# Designing a minibinder for a head-tail adaptor protein

How does a small helical protein grip a surface where greasy side chains lie among flexible, charged ones? This site on the head-tail adaptor protein from Erythrobacteraceae offers a methionine, a leucine and some exposed backbone, bordered by both basic and acidic residues. Any polar group a binder covers gives up water and needs something in return.

Target sequence: MDGAAARDRKIVFRSNEPTESPTGEMVPDPGEPFATAMASVNYGKASERRQAGADSAEATATARVLSTEKTRAINADHIAELDEATWNVAGNVPWGRRHRDITLVRRA

Starting binder, 92 residues: MSVDELLREDAEELIEAAEKALGIKYPKEKLDKDNALQIIEVELFYLEKNGFDTDDLLENLYDAVEGKENITLEEFREIIRKNLEKFLKSQQ

Modelled complex:
């Protein structure tokens, strides 16, 4: 069953710690998933897809997830996979007593 | 649709639903608290999607699980059963 009205989506969080290449260069390397959750997703007004063209407006989204030890640990060093796209984590704040609102920004 | 018709009372059924939804395999003998909360989260999403107010159910299940490092399957069954019975009464 879809989640269009509820916007229920699977979201996967990974670390993005650079690793050393065989030549000694440090390159971005998403790690294994450390948190997977069902999320209620709301897209911000900046996500109106003005990125292709004149200005580099960043797409934003807020993912509301259950507060667990792992989702409380999500921070700006992490990335998220959502809707077949990769997002940078920009924030993680409480919503109510049992949820976290994770702010996501996709790069232009 | 009534909550009685939607309720998944079987802990194994809840675990299987969460495995399908999240693409995770859970140990069957015991769960750590994060795994238990993930399974609970999937059930709550299911109920909320069908129009039920799950705020009290979430509070009770979260509190029952958060205080435990590991939860046997039997403990999980009892936590689920006890709190779903409360939920059903609250919908009356």
């Amino acid at each position: 069953m879809d989640g269009a009205a509820a916007r229920d989506r699977k979201i996967v969080f990974r670390s993005n710690e650079p690793t050393e290449s065989p030549t000694g260069e440090m390159v971005p390397d998403p790690g294994e998933p450390f948190a997977t959750a069902m999320a209620s997703v709301n897209y911000g007004k900046a996500s109106e897809r003005r990125q292709a063209g004149a200005d580099s407006a960043e797409a934003t989204a807020t993912a509301r997830v259950l507060s667990t030890e792992k989702t409380r640990a999500i921070n700006a060093d992490h990335i998220a996979e959502l809707d077949e796209a990769t997002w940078n984590v920009a924030g993680n704040v409480p919503w109510g007593r049992r949820h976290r609102d994770i702010t996501l920004v996709r790069r232009a | 649709m009534s909550v009685d018709e939607l309720l998944r009372e079987d802990a194994e059924e809840l675990i299987e639903a969460a495995e399908k939804a999240l693409g995770i395999k859970y140990p069957k003998e015991k769960l750590d608290k994060d795994n238990a909360l993930q399974i609970i989260e999937v059930e709550l999403f299911y109920l909320e999607k069908n129009g039920f107010d799950t705020d009290d159910l979430l509070e009770n299940l979260y509190d029952a699980v958060e205080g435990k490092e590991n939860i046997t399957l039997e403990e999980f069954r009892e936590i689920i059963r006890k709190n779903l019975e409360k939920f059903l009464k609250s919908q009356q």

Every structure here, and every gain, loss or tie in binding, is computed rather than measured. Each candidate is made from the best design so far. Residues belong to the binder unless labelled as the target's.

Candidate 1. With Gln38 to Glu and Glu59 to Asp, predicted binding is improved. On helix 3, position 38 trades a hydrogen bond to the backbone of target Thr36 for a salt bridge with target Lys70. On helix 4, the shorter Asp59 keeps its bridge to target Arg98 but loses target Arg97. The new charge pair may outweigh these losses. Both mutations carry forward.

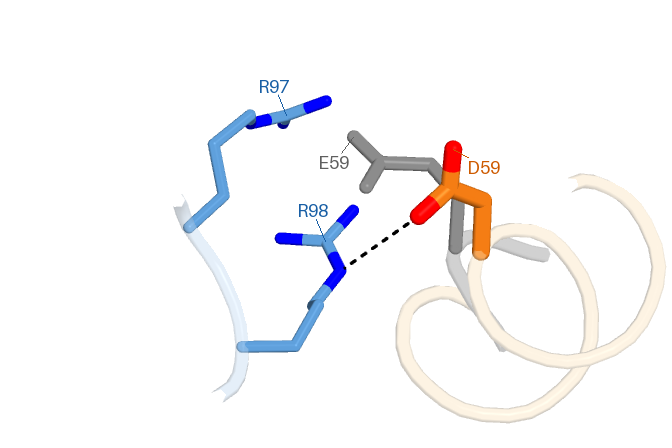
Glu59 to Asp beside target Arg97 and Arg98, with the old side chain gray, the new one orange and target residues blue. Dashes in these pictures mark polar contacts in a single prediction; some don't hold up in repeat predictions, and the text doesn't count them.

Candidate 2. Lys33 to Ala with Glu38 to Lys scores far below the best design so far. The old residues formed salt bridges with target Glu69 and Lys70, respectively, and the variant cannot be placed reliably. Setting lysine against lysine probably turns attraction into repulsion.

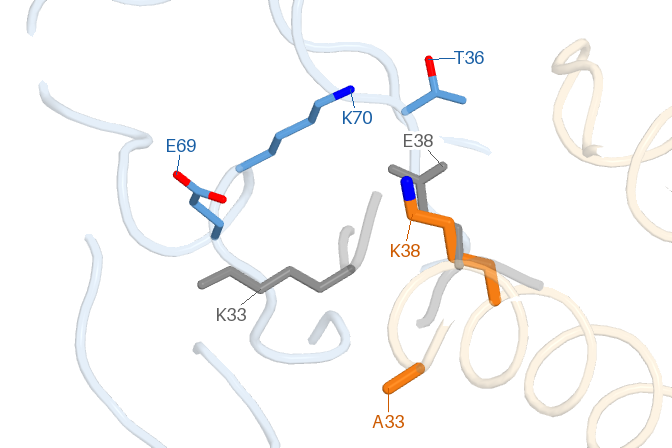
Glu38 to Lys and Lys33 to Ala, with target Thr36, Glu69 and Lys70.

Candidate 3. Leu22 to Phe, Glu38 to Arg, Leu58 to Phe and Asp59 to Leu are expected to reduce affinity sharply. No convincing complex emerges. Leu22, on helix 2, lay against target Thr36, Ala37 and Met38, and Leu58, on helix 4, against target Leu66 and Arg98. Rings may crowd these spots, and two salt-bridging acids are also gone.

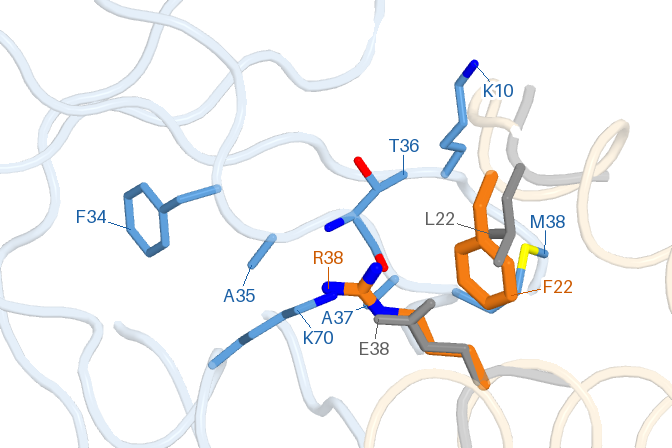
Leu22 to Phe and Glu38 to Arg, overlaid on the earlier pose near target Thr36, Met38 and Lys70.

Candidate 4. Leu22 to His and Leu58 to Gln are predicted to destabilize the complex severely. The binder's position becomes uncertain, plausibly because polar side chains are poor substitutes for leucines that covered target Met38 and Leu66.

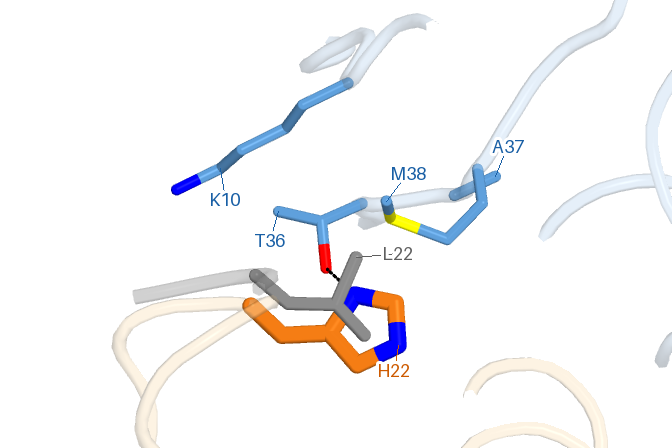
Leu22 to His, with target Lys10, Thr36, Ala37 and Met38.

Candidate 5. Glu41 to Gly, Glu48 to Arg and Asn50 to Asp, all on helix 3, score above the best design so far and are kept. Glu41 touched target Met38 and hydrogen-bonded to the backbone of target Leu66, whereas glycine only grazes that leucine. Arg48 brushes target Asp8, and position 50 makes no lasting contact. Elsewhere, Asp63 and Glu66 gain bridges to target Arg97, while Ile24, Leu37 and Tyr62 lose some contact. Removing an acid from greasy surroundings may help, though that mutation is not tested alone.

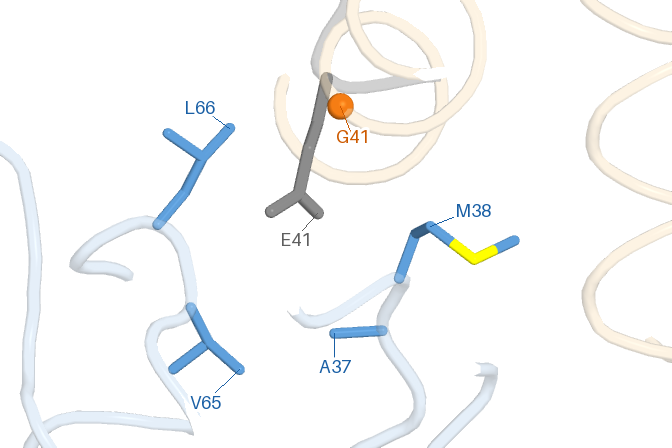
Glu41 to Gly, with target Ala37, Met38, Val65 and Leu66.

Candidate 6. Lys20 to Arg, Ala21 to Val, Phe45 to Tyr and Gly67 to Pro are expected to enhance affinity. Val21 rests on target Met38, which alanine hardly reached, and Tyr45 keeps the old ring's contacts with target Asp8 and Met38. Positions 20 and 67 stay off the interface, and Glu66 loses its bridge to target Arg97. Better cover for the methionine is one possible explanation. All four carry forward.

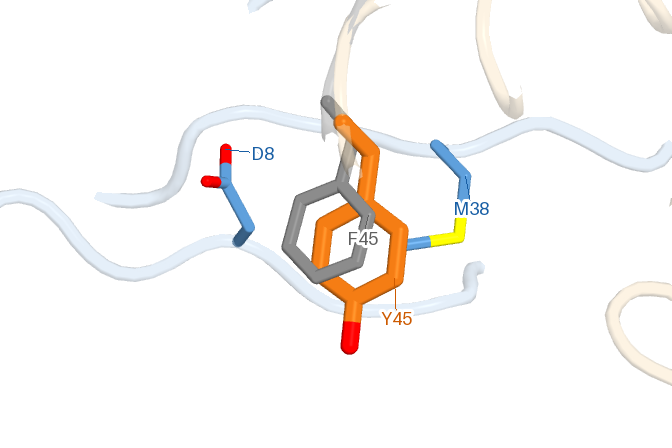
Phe45 to Tyr, with target Asp8 and Met38.

Candidate 7. After Leu22 to Thr, Gly41 to Phe, Asp63 to Arg and Glu66 to Tyr, predicted binding is greatly reduced. There is no trustworthy complex to inspect, but Asp63 paired with target Arg97 and Arg98, which would likely repel an arginine. Threonine also offers less nonpolar surface than Leu22.

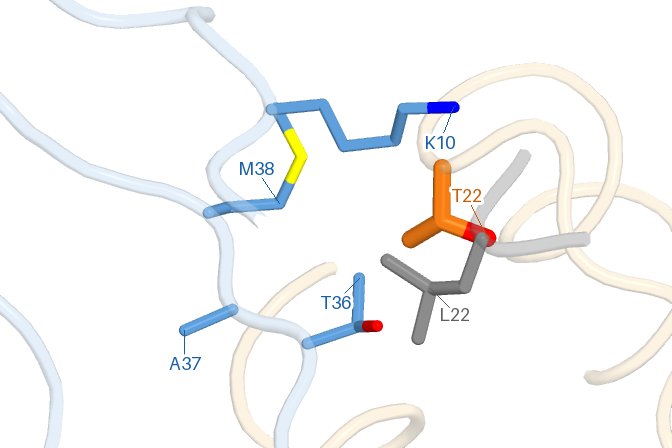
Leu22 to Thr, with target Lys10, Thr36, Ala37 and Met38.

Candidate 8. Asp4 to Glu, Asp10 to Ser and Phe52 to Tyr leave predicted binding essentially unchanged. These positions, in helix 1 and loops, make no steady target contact before or after. The mutations are not kept.

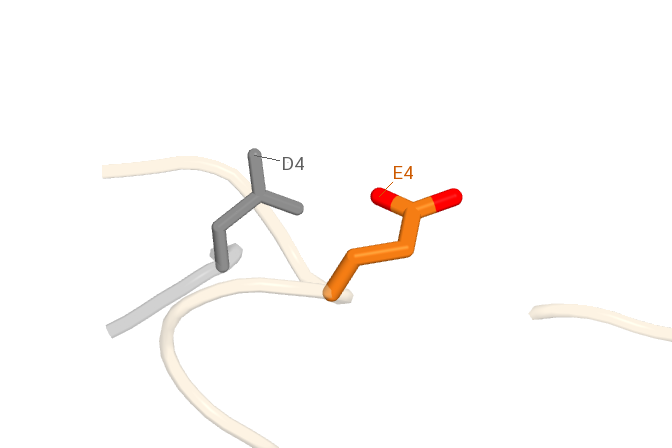
Asp4 to Glu, with no target residue near enough to draw.

Candidate 9. Val21 to Met, Asp34 to Ile, Gly41 to Met and Asp59 to Glu score far below the best design so far. The binder finds no dependable placement. Asp34, on helix 3, hydrogen-bonded to the backbone of target Glu69 and Lys70, which an isoleucine side chain cannot do. The three longer replacements may add crowding.

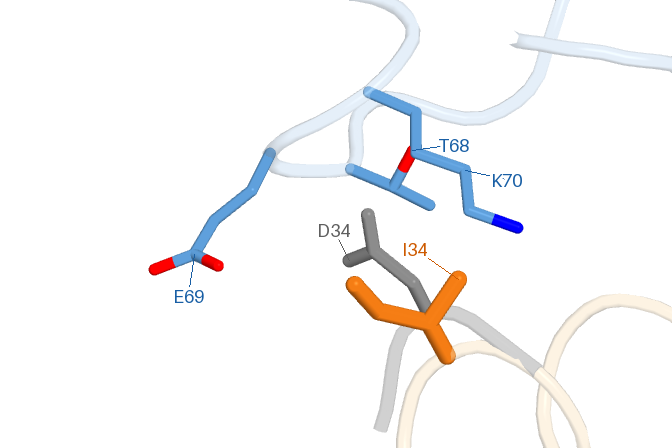
Asp34 to Ile, with target Thr68, Glu69 and Lys70.

Candidate 10. Tyr62 to Arg and Asp63 to Glu are predicted to destabilize the complex strongly, leaving its geometry unresolved. Tyr62 hydrogen-bonded to the backbone of target Ser67 and leaned on target Arg98. A positive charge beside that arginine seems the likelier problem, although the longer acid could contribute.

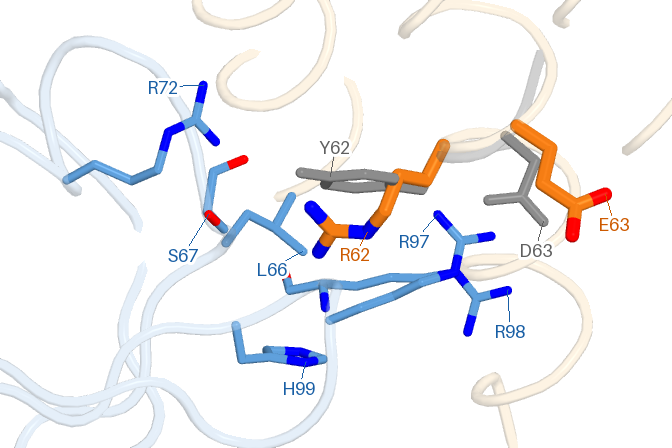
Tyr62 to Arg and Asp63 to Glu, overlaid on the earlier pose near target Ser67, Arg72, Arg97 and Arg98.

Candidate 11. Gly23 to Lys and Asn35 to Trp are expected to reduce affinity greatly. As before, these positions only skim target Lys10 and Lys70, respectively. However, Val21 loses target Met38, Leu58 loses target Arg98, and the backbone of Leu22 loses its hydrogen bond to target Lys10. Replacing the flexible loop glycine may shift its neighbours.

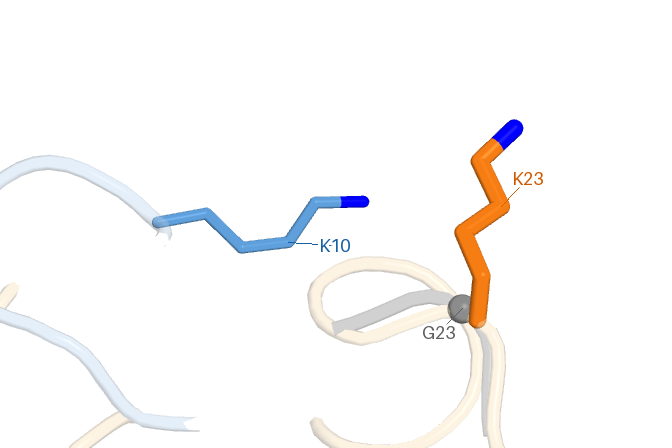
Gly23 to Lys, with target Lys10.

Candidate 12. With Asp34 to Leu and Asp59 to Ser, predicted binding is much reduced. No reliable arrangement is found. Leucine presumably forfeits the hydrogen bonds to the target backbone, and serine cannot form a salt bridge with target Arg98.

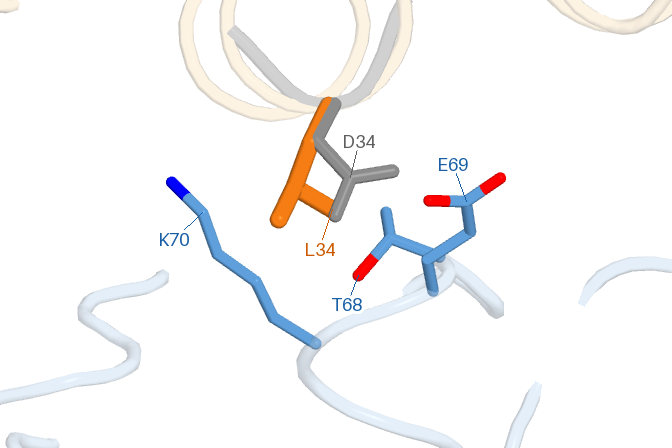
Asp34 to Leu, overlaid on the earlier pose near target Thr68, Glu69 and Lys70.

Candidate 13. Leu22 to Met, Leu37 to Met, Glu38 to Arg and Asp63 to Tyr score far below the best design so far. The new contacts cannot be read with confidence. Both methionines remain hydrophobic, so suspicion falls more on losing the acids that paired with target Lys70, Arg97 and Arg98.

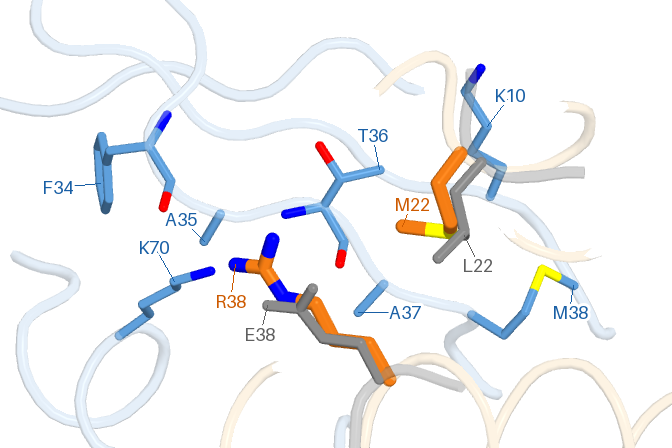
Leu22 to Met and Glu38 to Arg, overlaid on the earlier pose near target Thr36, Met38 and Lys70.

Candidate 14. Glu38 to His and Leu58 to Thr sharply reduce predicted binding. His38 hydrogen-bonds to target Thr68 and the backbone of target Thr36, while Asp34 takes over the bridge to target Lys70. Leu58 nestled against target Leu66, Arg98 and His99, a patch that threonine scarcely reaches. The new polar contacts apparently cannot repay the losses.

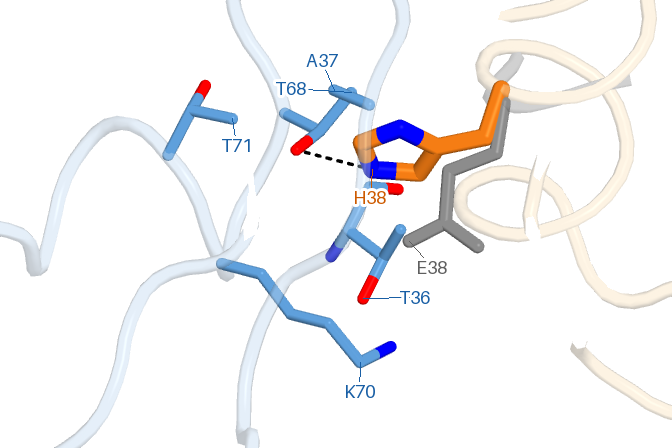
Glu38 to His, with target Thr36, Thr68 and Lys70.

Candidate 15. Leu22 to Glu and Leu58 to Glu are predicted to destabilize the complex greatly. No credible binding arrangement remains, probably because burying charges where the leucines sat costs too much in lost hydration.

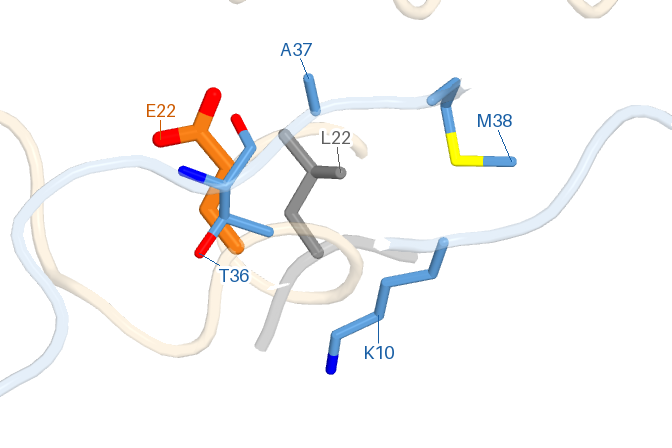
Leu22 to Glu, with target Lys10, Thr36, Ala37 and Met38.

Candidate 16. Leu37 to Ile and Gly41 to Pro score about level with the best design so far and are not adopted. Ile37 keeps target Thr68 and adds target Leu66, while Pro41 settles against target Met38 and Leu66. Val21, Leu22 and Lys33 each lose some packing, so gains and losses may cancel.

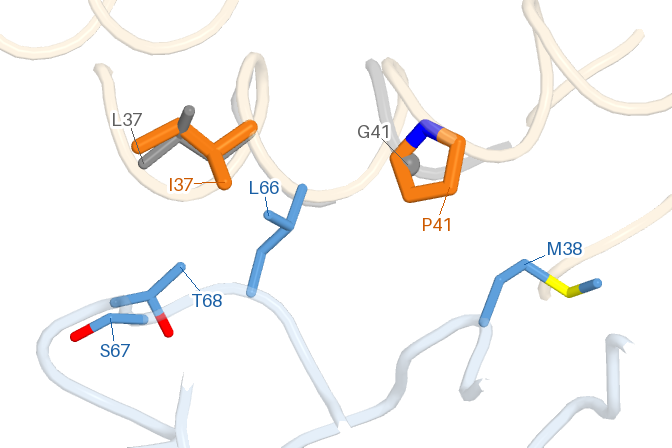
Leu37 to Ile and Gly41 to Pro, with target Met38, Leu66 and Thr68.

Candidate 17. Leu22 to Asp, Leu37 to Gln, Leu58 to Ala and Asp63 to Asn are expected to reduce affinity steeply. The binder cannot be confidently positioned, likely because three packing leucines and a salt-bridging acid disappear together.

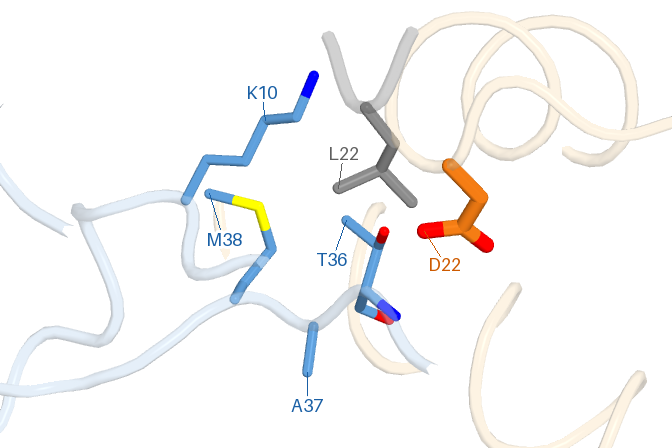
Leu22 to Asp, with target Lys10, Thr36, Ala37 and Met38.

The best design overall is candidate 6, which includes the mutations from candidates 1 and 5. It scores far above the start, with a confidently predicted interface.

Final sequence: MSVDELLREDAEELIEAAERVLGIKYPKEKLDKDNALEIIGVELYYLRKDGFDTDDLLDNLYDAVEPKENITLEEFREIIRKNLEKFLKSQQ

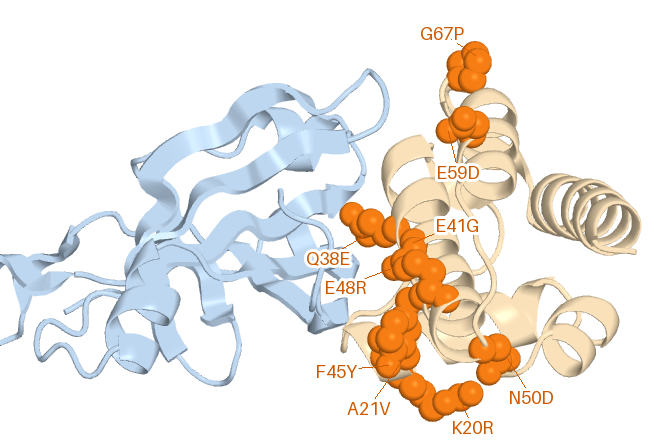
The final complex, with the target pale blue, the binder pale orange and side chains that differ from the start as orange spheres.

What does this target want? Mutations always came in groups, so individual roles are inferred. The predictions favor a hydrophobic centre: Val21, Leu22 and an aromatic ring at 45 over target Met38, Leu58 against target Leu66, and leucine or isoleucine at 37 beside target Thr68. Compact, uncharged glycine or proline suits position 41.

Around that centre, they favor Asp34 and Tyr62 hydrogen-bonding to the target backbone, and acids at 38, 59 and 63 facing target Lys70, Arg97 and Arg98. Lys33 and Arg48 supply salt bridges to target Glu69 and Asp8 in the final model. The predictions argue against polar replacements for Leu22 or Leu58, greasy side chains at 34, positive charges at 38, 62 or 63, and possibly any disturbance of Gly23.